The target is a DUF4878 domain-containing protein from Actinomyces.

Target sequence: MRSGISRCFAHSPTGALLASANWMRWFSSQQRLPEVITTLMAEGQDRDRLARQVNDEWDGSTSSPLTINGFKVDVRGPDEVVVTLAVRTGSSSDEGLVSWPVLLRWEKGDWKVVAPANNSWGQEPVNSVAQGGFTEWNVS

Starting nanobody, numbered sequentially along the chain: DVQLQESGGGLVQAGGSLRLSCAASGSLLYFDTVGWWRQAPGKEREFVARIMVFVLKSLADSVKGRFTISIDSAENTLALQMNRLKPEDTAVYYCFAEKDGEYWGQGTQVTVSS

Backbone model:
């Protein structure tokens, strides 16, 4: 049994990339979702709103995590990185690929995912990993 | 040009089950919210169930414990499993999606006889 959600990633763009993948796996699988929100996401009113929504509405169900097929990294500063992940459901290799931008901020010794305002994550359809300009990376 | 198409409606006896499906012309992961609404004759359209941000499921109080909403990853369809159906569940059920605007399916009739 896994004992914790936090992984203490390096303070670097590579650490942010790994943190984004870790968050995507936990968040999309919905395993221990309330703890995922409080552990892996940056403090602020948008995180707190998401935590309240999860506490009020989540029915405890879980799912298979999304499959990551690629990434792009945009370093905005030493403590701020946007990792855009190319993701899909695990059962379809050629359909349903979307880009999912993940904003990460260095906070309290680790990379934390910043919750979006109004649950607007900014995902967009993508034809393929190559056409979307992603670096290929197959992680599930 | 998002297109949503429902299927699975029909006639069922009270206490029975039905499973509705909604096929989308693009990935369901694109939408911020996907869900189901229903409309009985002479009534306003009412909320049934939704999934927000692919993760957060919410159901109307009148269907909690009886209905389950899910995304079928293999088929890229939104599903509504309806168990222990009651005559008051009789309605046209609409698939719904939201991303910078609302998208609605054409609806599928569910009729629950006593």
């Amino acid at each position: 049994m896994r004992s914790g959600i936090s992984r203490c990633f390096a303070h670097s763009p590579t650490g942010a990339l790994l943190a984004s993948a870790n968050w995507m796996r936990w968040f999309s699988s919905q395993q221990r979702l309330p703890e995922v929100i409080t552990t892996l996401m940056a403090e602020g009113q948008d995180r707190d709103r998401l935590a309240r929504q999860v506490n009020d509405e989540w029915d405890g169900s879980t799912s298979s995590p999304l499959t990551i097929n690629g990434f792009k990294v945009d370093v905005r500063g030493p403590d701020e990185v946007v990792v855009t992940l190319a993701v899909r459901t695990g059962s379809s290799s050629d359909e349903g690929l979307v880009s999912w931008p993940v904003l990460l901020r260095w906070e309290k010794g680790d990379w934390k995912v910043v919750a979006p305002a109004n649950n607007s994550w900014g995902q967009e359809p993508v034809n393929s990993v190559a056409q979307g300009g992603f670096t290929e990376w197959n992680v599930s | 040009d998002v297109q949503l198409q429902e299927s699975g409606g029909g006639l069922v006896q009270a206490g029975g089950s039905l499973r509705l499906s909604c096929a989308a012309s693009g990935s369901l992961l694109y939408f911020d919210t996907v869900g189901w609404w229903r409309q009985a004759p002479g009534k306003e359209r009412e909320f049934v169930a939704r999934i927000m941000v692919f993760v957060l499921k919410s159901l109307a109080d009148s269907v909690k414990g009886r209905f389950t909403i899910s995304i079928d990853s293999a088929e890229n369809t939104l599903a509504l499993q309806m168990n222990r159906l009651k005559p008051e569940d009789t309605a046209v059920y609409y698939c719904f999606a939201e991303k910078d605007g609302e998208y609605w399916g054409q609806g599928t009739q569910v009729t629950v006889s006593s």

All structures and outcomes here are computed predictions that have not been verified by measurement.

## Design 1: S58T

As a variant of the starting nanobody, S58T is predicted to be an equally effective binder. In CDR2, Ser58 rests against target Glu57, whereas threonine hydrogen-bonds to it. Binder Lys99 meanwhile loses a hydrogen bond to target Gln123, which may offset the gain. The starting sequence remains the current lead.

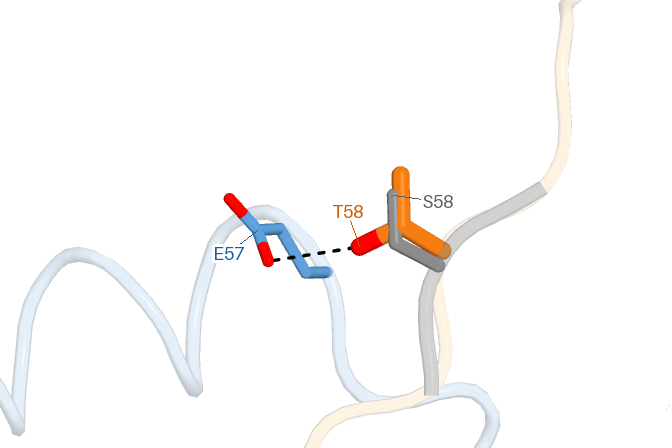
S58T beside target Glu57, with the old side chain in gray, the new one in orange and the target in blue. These views use one predicted model apiece and draw its polar contacts as dashes; the text follows the consensus of the predictions, so the two can differ.

## Design 2: V53S

Predicted binding improves with V53S. Val53 in CDR2 lies against target Asn119 and Trp121, and serine hydrogen-bonds to both, reaching Asn119 through its backbone. A small hydroxyl probably satisfies polar groups in this target loop that valine can only cover. Binder Asp32 also gains a hydrogen bond to target Ser120. This design becomes the current lead.

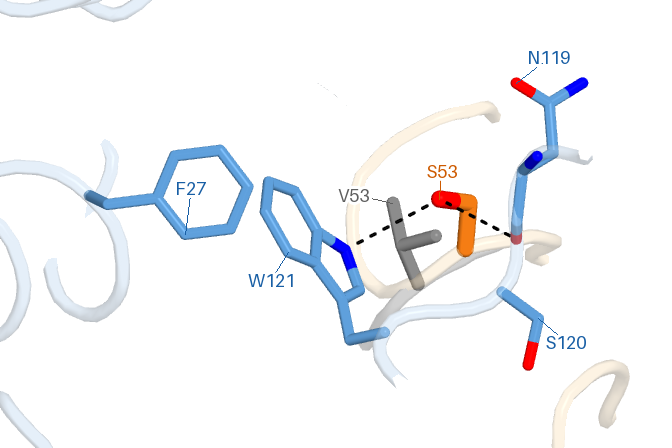
V53S with target Phe27, Asn119, Ser120 and Trp121.

## Design 3: L56Y

If the current lead takes L56Y, it is expected to bind less strongly. Leu56 in CDR2 touches target Leu50, Gln53 and Val54, while tyrosine meets target Leu33, Val54 and Trp58 without forming a hydrogen bond. Fitting the larger ring with no target partner for its hydroxyl may be the cost. Leu56 stays.

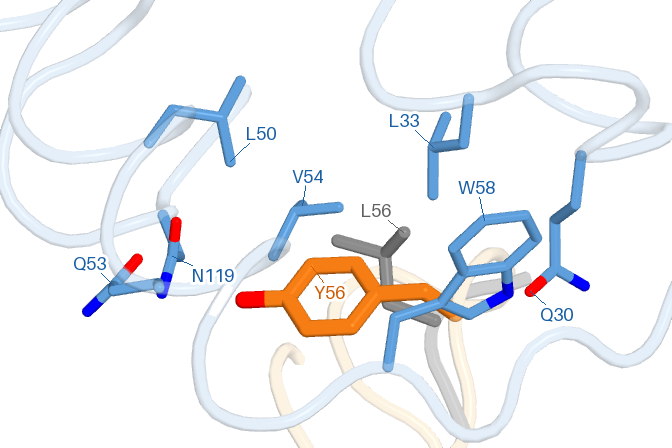
L56Y near target Leu33, Leu50, Gln53, Val54 and Trp58, with the old binder laid onto the new pose.

## Design 4: Y30R

With Y30R, modelled binding gets better. Tyr30 in CDR1 contacts target Glu124 and Pro125, and arginine keeps only the proline contact, so local packing does not explain the gain. Its positive charge may suit the nearby glutamate, and binder Arg50 also gains a salt bridge to target Glu57. Y30R is carried forward.

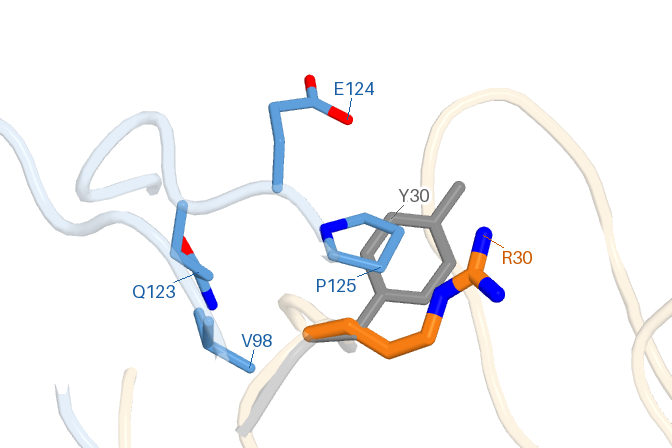
Y30R with target Val98, Gln123, Glu124 and Pro125.

## Design 5: D32N

D32N appears to impair predicted binding severely. Asp32 in CDR1 hydrogen-bonds to target Ser120, whereas asparagine only grazes that loop. The two side chains are similar in size, which points to the lost bond or charge as the cause in this setting. The change is dropped.

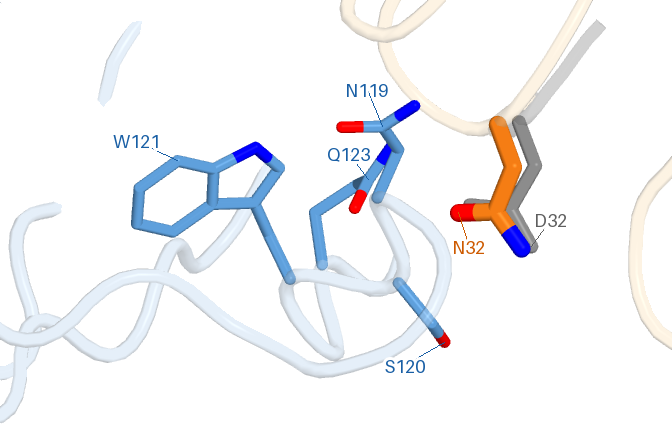
D32N with target Asn119, Ser120, Trp121 and Gln123.

## Design 6: M52F + F54I

The M52F + F54I variant is predicted to be a stronger binder than the current lead. In CDR2, Phe52 keeps methionine's contact with target Asn119 and adds target Gln53. Ile54 retains target Trp100, but trades the old ring's contacts with target Phe27, Ser28 and Leu66 for Gln123.

The binder settles into a different pose, where its Arg30 forms a salt bridge with target Glu124. The benefit may come from this repositioning, and neither change can be credited alone. Both join the current lead.

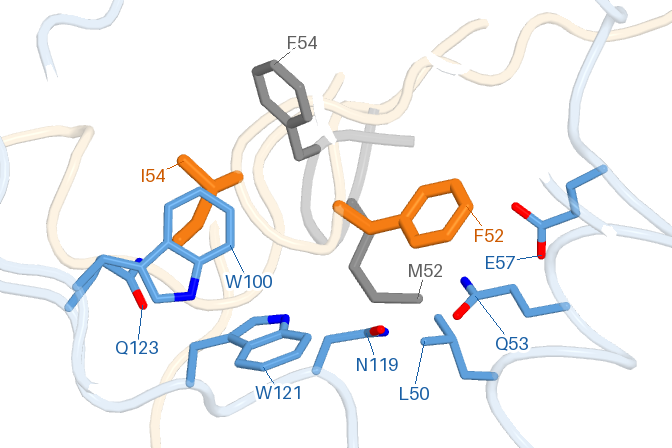
M52F + F54I with target Gln53, Trp100, Asn119 and Gln123.

## Design 7: T33Y + R50A + S53A

Computed binding worsens sharply with T33Y + R50A + S53A. Thr33 in CDR1 hardly reaches target Asn119, and tyrosine finds no lasting partner. In CDR2, the alanines remove Arg50's salt bridge to target Glu57 and Ser53's hydrogen bonds to target Asn119 and Trp121. These polar losses are a likely cause, though their effects cannot be separated. None of the changes is kept.

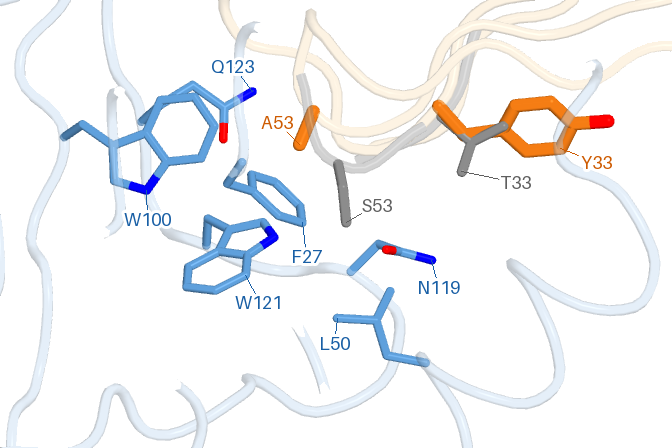
T33Y + S53A with target Trp100, Asn119 and Trp121.

## Design 8: F31Y

Given F31Y, the current lead is expected to bind just as strongly. This CDR1 residue hydrogen-bonds to target Gln123 through its own backbone with either ring in place, so the added hydroxyl seems to have little to do. Phe31 stays.

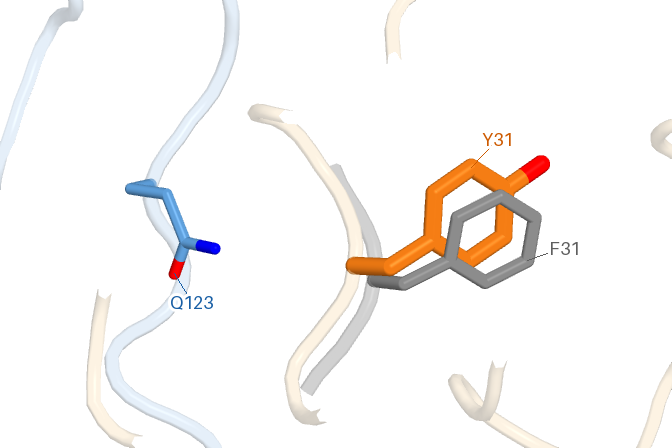
F31Y beside target Gln123.

## Design 9: D32T + S53N + I54V

When it comes to D32T + S53N + I54V, predicted binding gets much worse. Binder Thr32 loses aspartate's close fit against target Asn119 and Ser120. Binder Asn53 hydrogen-bonds to target Gln53 and Trp121 but no longer to Asn119, and the shorter binder Val54 loses target Trp100. The pose also moves, leaving the individual contributions unclear. The current lead stands.

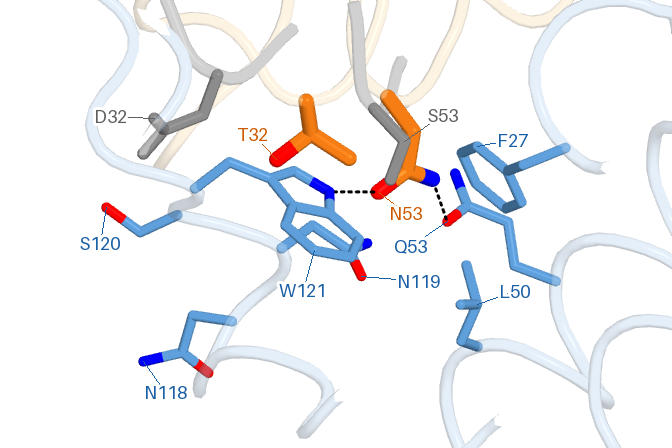
D32T + S53N with target Gln53, Asn119, Ser120 and Trp121.

## Design 10: D32N + F52T + S53D

D32N + F52T + S53D appears to weaken modelled binding greatly. Binder Asn32 falls away from target Asn119 and Ser120, and binder Thr52 largely gives up the ring's contacts with target Gln53 and Asn119. Binder Asp53 sits against target Asn119 and Trp121 without serine's hydrogen bonds. Partly burying an unpaired charge could be costly, although the other changes and an altered pose may matter too. All three are set aside.

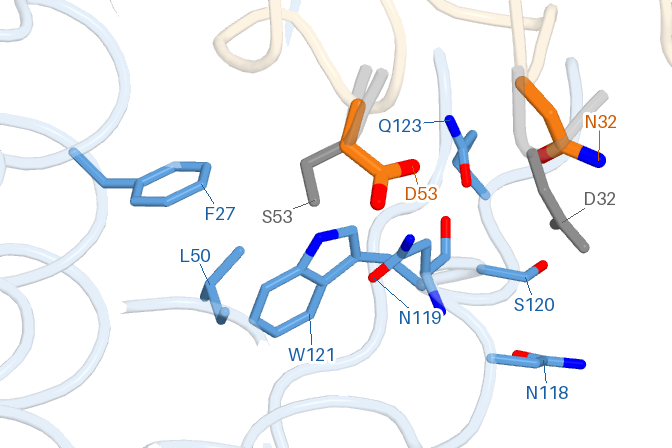
D32N + S53D with target Asn119, Ser120, Trp121 and Gln123.

## Design 11: K57G

As a variant of the current lead, K57G is predicted to be a far weaker binder. Both lysine and glycine at this CDR2 position only brush target Glu57, Trp58 and Asp59, so direct contacts do not explain the drop. Glycine may loosen the loop, and the loss of binder Arg30's salt bridge to target Glu124 suggests a wider disturbance. Lys57 stays.

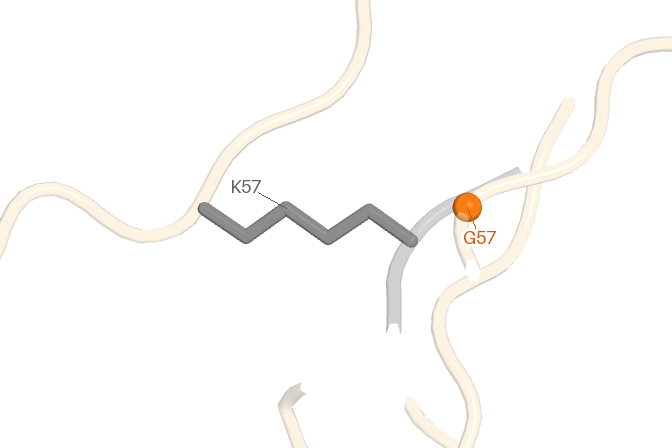
K57G, with no target residue near enough to be drawn.

## Design 12: L56F

Predicted binding worsens with L56F. In the current pose, leucine and phenylalanine both meet target Phe27, Gln30 and Leu33. However, binder Phe52 loses its contact with target Asn119, and binder Ser53 its hydrogen bond to the same residue. The ring may unsettle its neighbours without gaining partners of its own. The change is not kept.

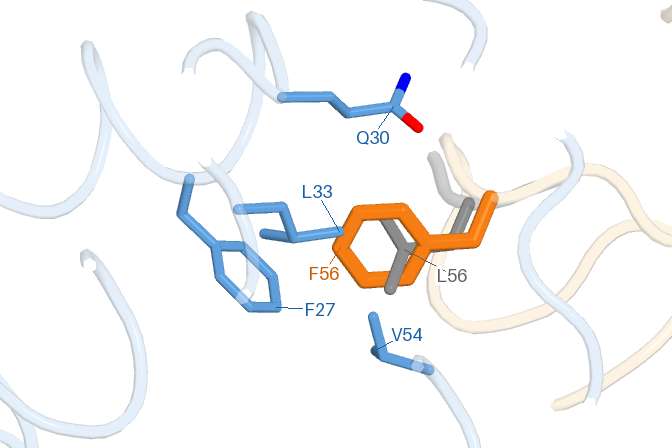
L56F with target Phe27, Gln30, Leu33 and Val54.

## Design 13: S53W

If the binder carries S53W, it is expected to bind about as strongly as before. Tryptophan spreads across target Phe27, Leu50, Gln53, Trp100, Asn119 and Trp121, and hydrogen-bonds to the backbone of Asn119. Serine's bond to target Trp121 disappears, as do binder Phe52's contacts with target Gln53 and Asn119. There seems to be room for bulk, but gains and losses may cancel. Ser53 stays.

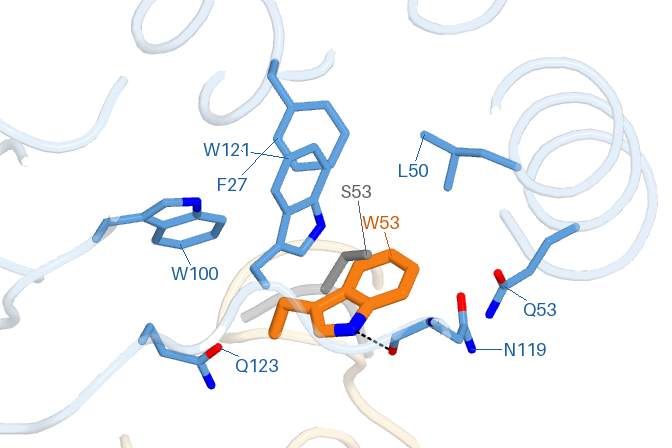
S53W with target Phe27, Leu50, Gln53, Trp100, Asn119 and Trp121.

## Design 14: D32N + V55I + L56Y

With D32N + V55I + L56Y, computed binding gets better. Binder Asn32 preserves aspartate's contacts with target Asn119 and Ser120. In CDR2, Ile55 keeps valine's contacts with target Phe27, Gln30 and Leu66 and extends to Ser28 and Trp100. Binder Tyr56 retains target Phe27 and Leu33, leaves Gln30, and adds Leu50, Gln53, Val54 and Trp58. It also hydrogen-bonds to target Gln53 and Asn119.

D32N and L56Y each lower predicted binding when made alone in earlier leads, so context seems to matter: here asparagine stays in contact and tyrosine finds polar partners. No single change can claim the gain, and all three enter the current lead.

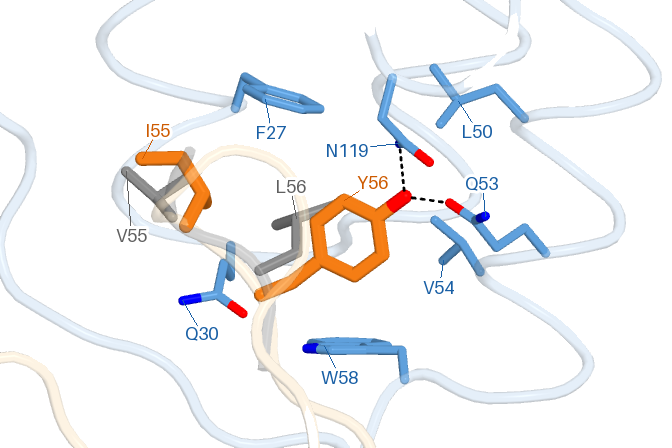
V55I + L56Y with target Phe27, Gln30, Leu50, Gln53, Val54, Trp58 and Asn119.

## Design 15: L29P + Y56F

L29P + Y56F appears to impair predicted binding heavily. In CDR1, Pro29 keeps leucine's contact with target Val98 but loses target Gly96 and the backbone hydrogen bond to Gln123, consistent with proline's lack of an amide hydrogen. Binder Phe56, without a hydroxyl, loses the bonds to target Gln53 and Asn119 along with much of tyrosine's packing. Either change could drive the decline, and neither is kept.

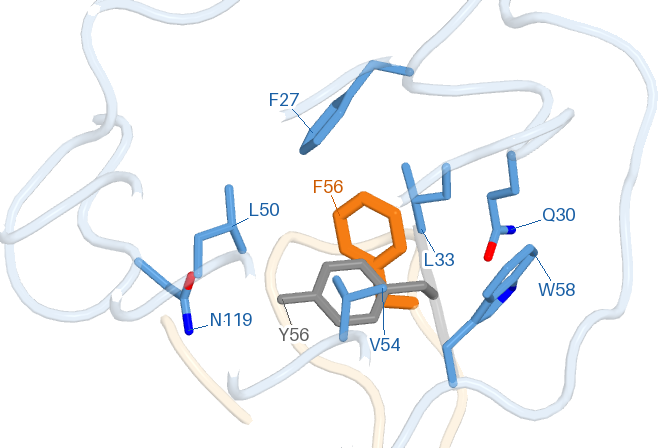
Y56F with target Phe27, Gln30, Leu33 and Asn119.

## Design 16: S53V

The S53V variant is predicted to be a weaker binder than the current lead. Valine touches target Trp100, Asn119 and Trp121 but lacks serine's hydrogen bonds to the latter two. This reversal of Design 2 supports the value of polar bonding at this position. Ser53 stays.

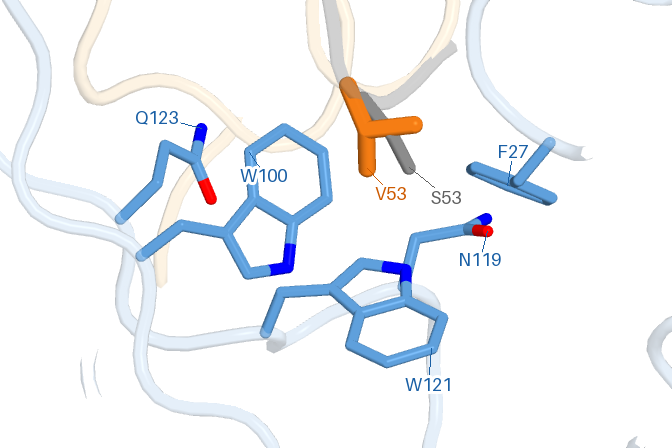
S53V with target Trp100, Asn119 and Trp121.

## Design 17: K99R

Modelled binding holds with K99R. Both side chains at this CDR3 position form a salt bridge with target Glu124. Arginine also touches target Gly122 and hydrogen-bonds to the backbone of Gln123, while binder Arg30 loses target Pro125. The shared charge may matter more than the extra reach. Lys99 stays.

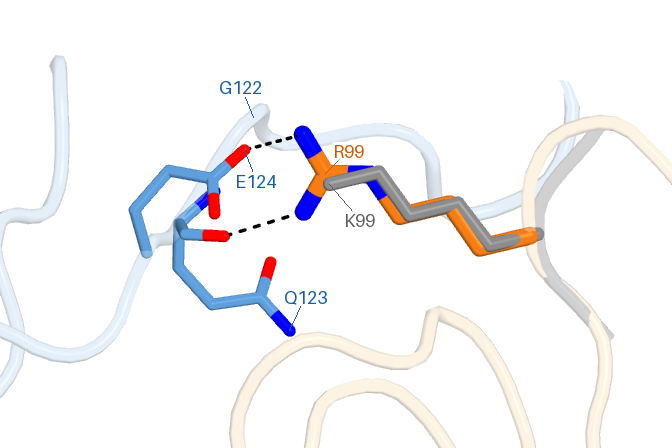
K99R with target Gly122, Gln123 and Glu124.

## The final lead

Design 14 is the best overall, with predicted binding far better than that of the starting nanobody. It carries Y30R + D32N + M52F + V53S + F54I + V55I + L56Y.

Final sequence: DVQLQESGGGLVQAGGSLRLSCAASGSLLRFNTVGWWRQAPGKEREFVARIFSIIYKSLADSVKGRFTISIDSAENTLALQMNRLKPEDTAVYYCFAEKDGEYWGQGTQVTVSS

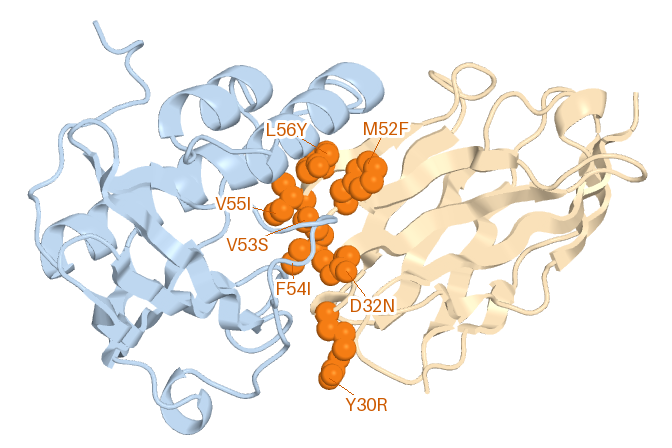
The whole final complex, with the target in pale blue, the binder in pale orange and side chains that differ from the start as orange spheres.

## What the predictions favor

The predictions favor a CDR2 that combines hydrophobic packing with well-placed hydrogen bonds. Binder Ile54 and Ile55 together cover the patch formed by target Phe27, Leu66 and Trp100, while binder Phe52 lies against target Gln53, Glu57 and Asn119. Tyrosine suits binder position 56 where it can bond to target Gln53 and Asn119. Otherwise, leucine fares better than either ring tried. Binder position 53 does best with a hydrogen bond to target Asn119, which both serine and tryptophan supply.

Around this core, positive side chains meet the target's acidic residues: binder Arg50 pairs with target Glu57, and binder Arg30 and Lys99 with target Glu124. Binder Leu29 and Phe31 hold target Gln123 through their backbones. Binder position 32 accepts aspartate or asparagine as long as it stays against target Ser120.

The predictions argue against glycine at binder position 57 and valine at 53. Proline at 29, alanine at 50 and aspartate at 53 also warrant caution, although each appears only alongside other changes. S58T, F31Y and K99R offer no predicted gain.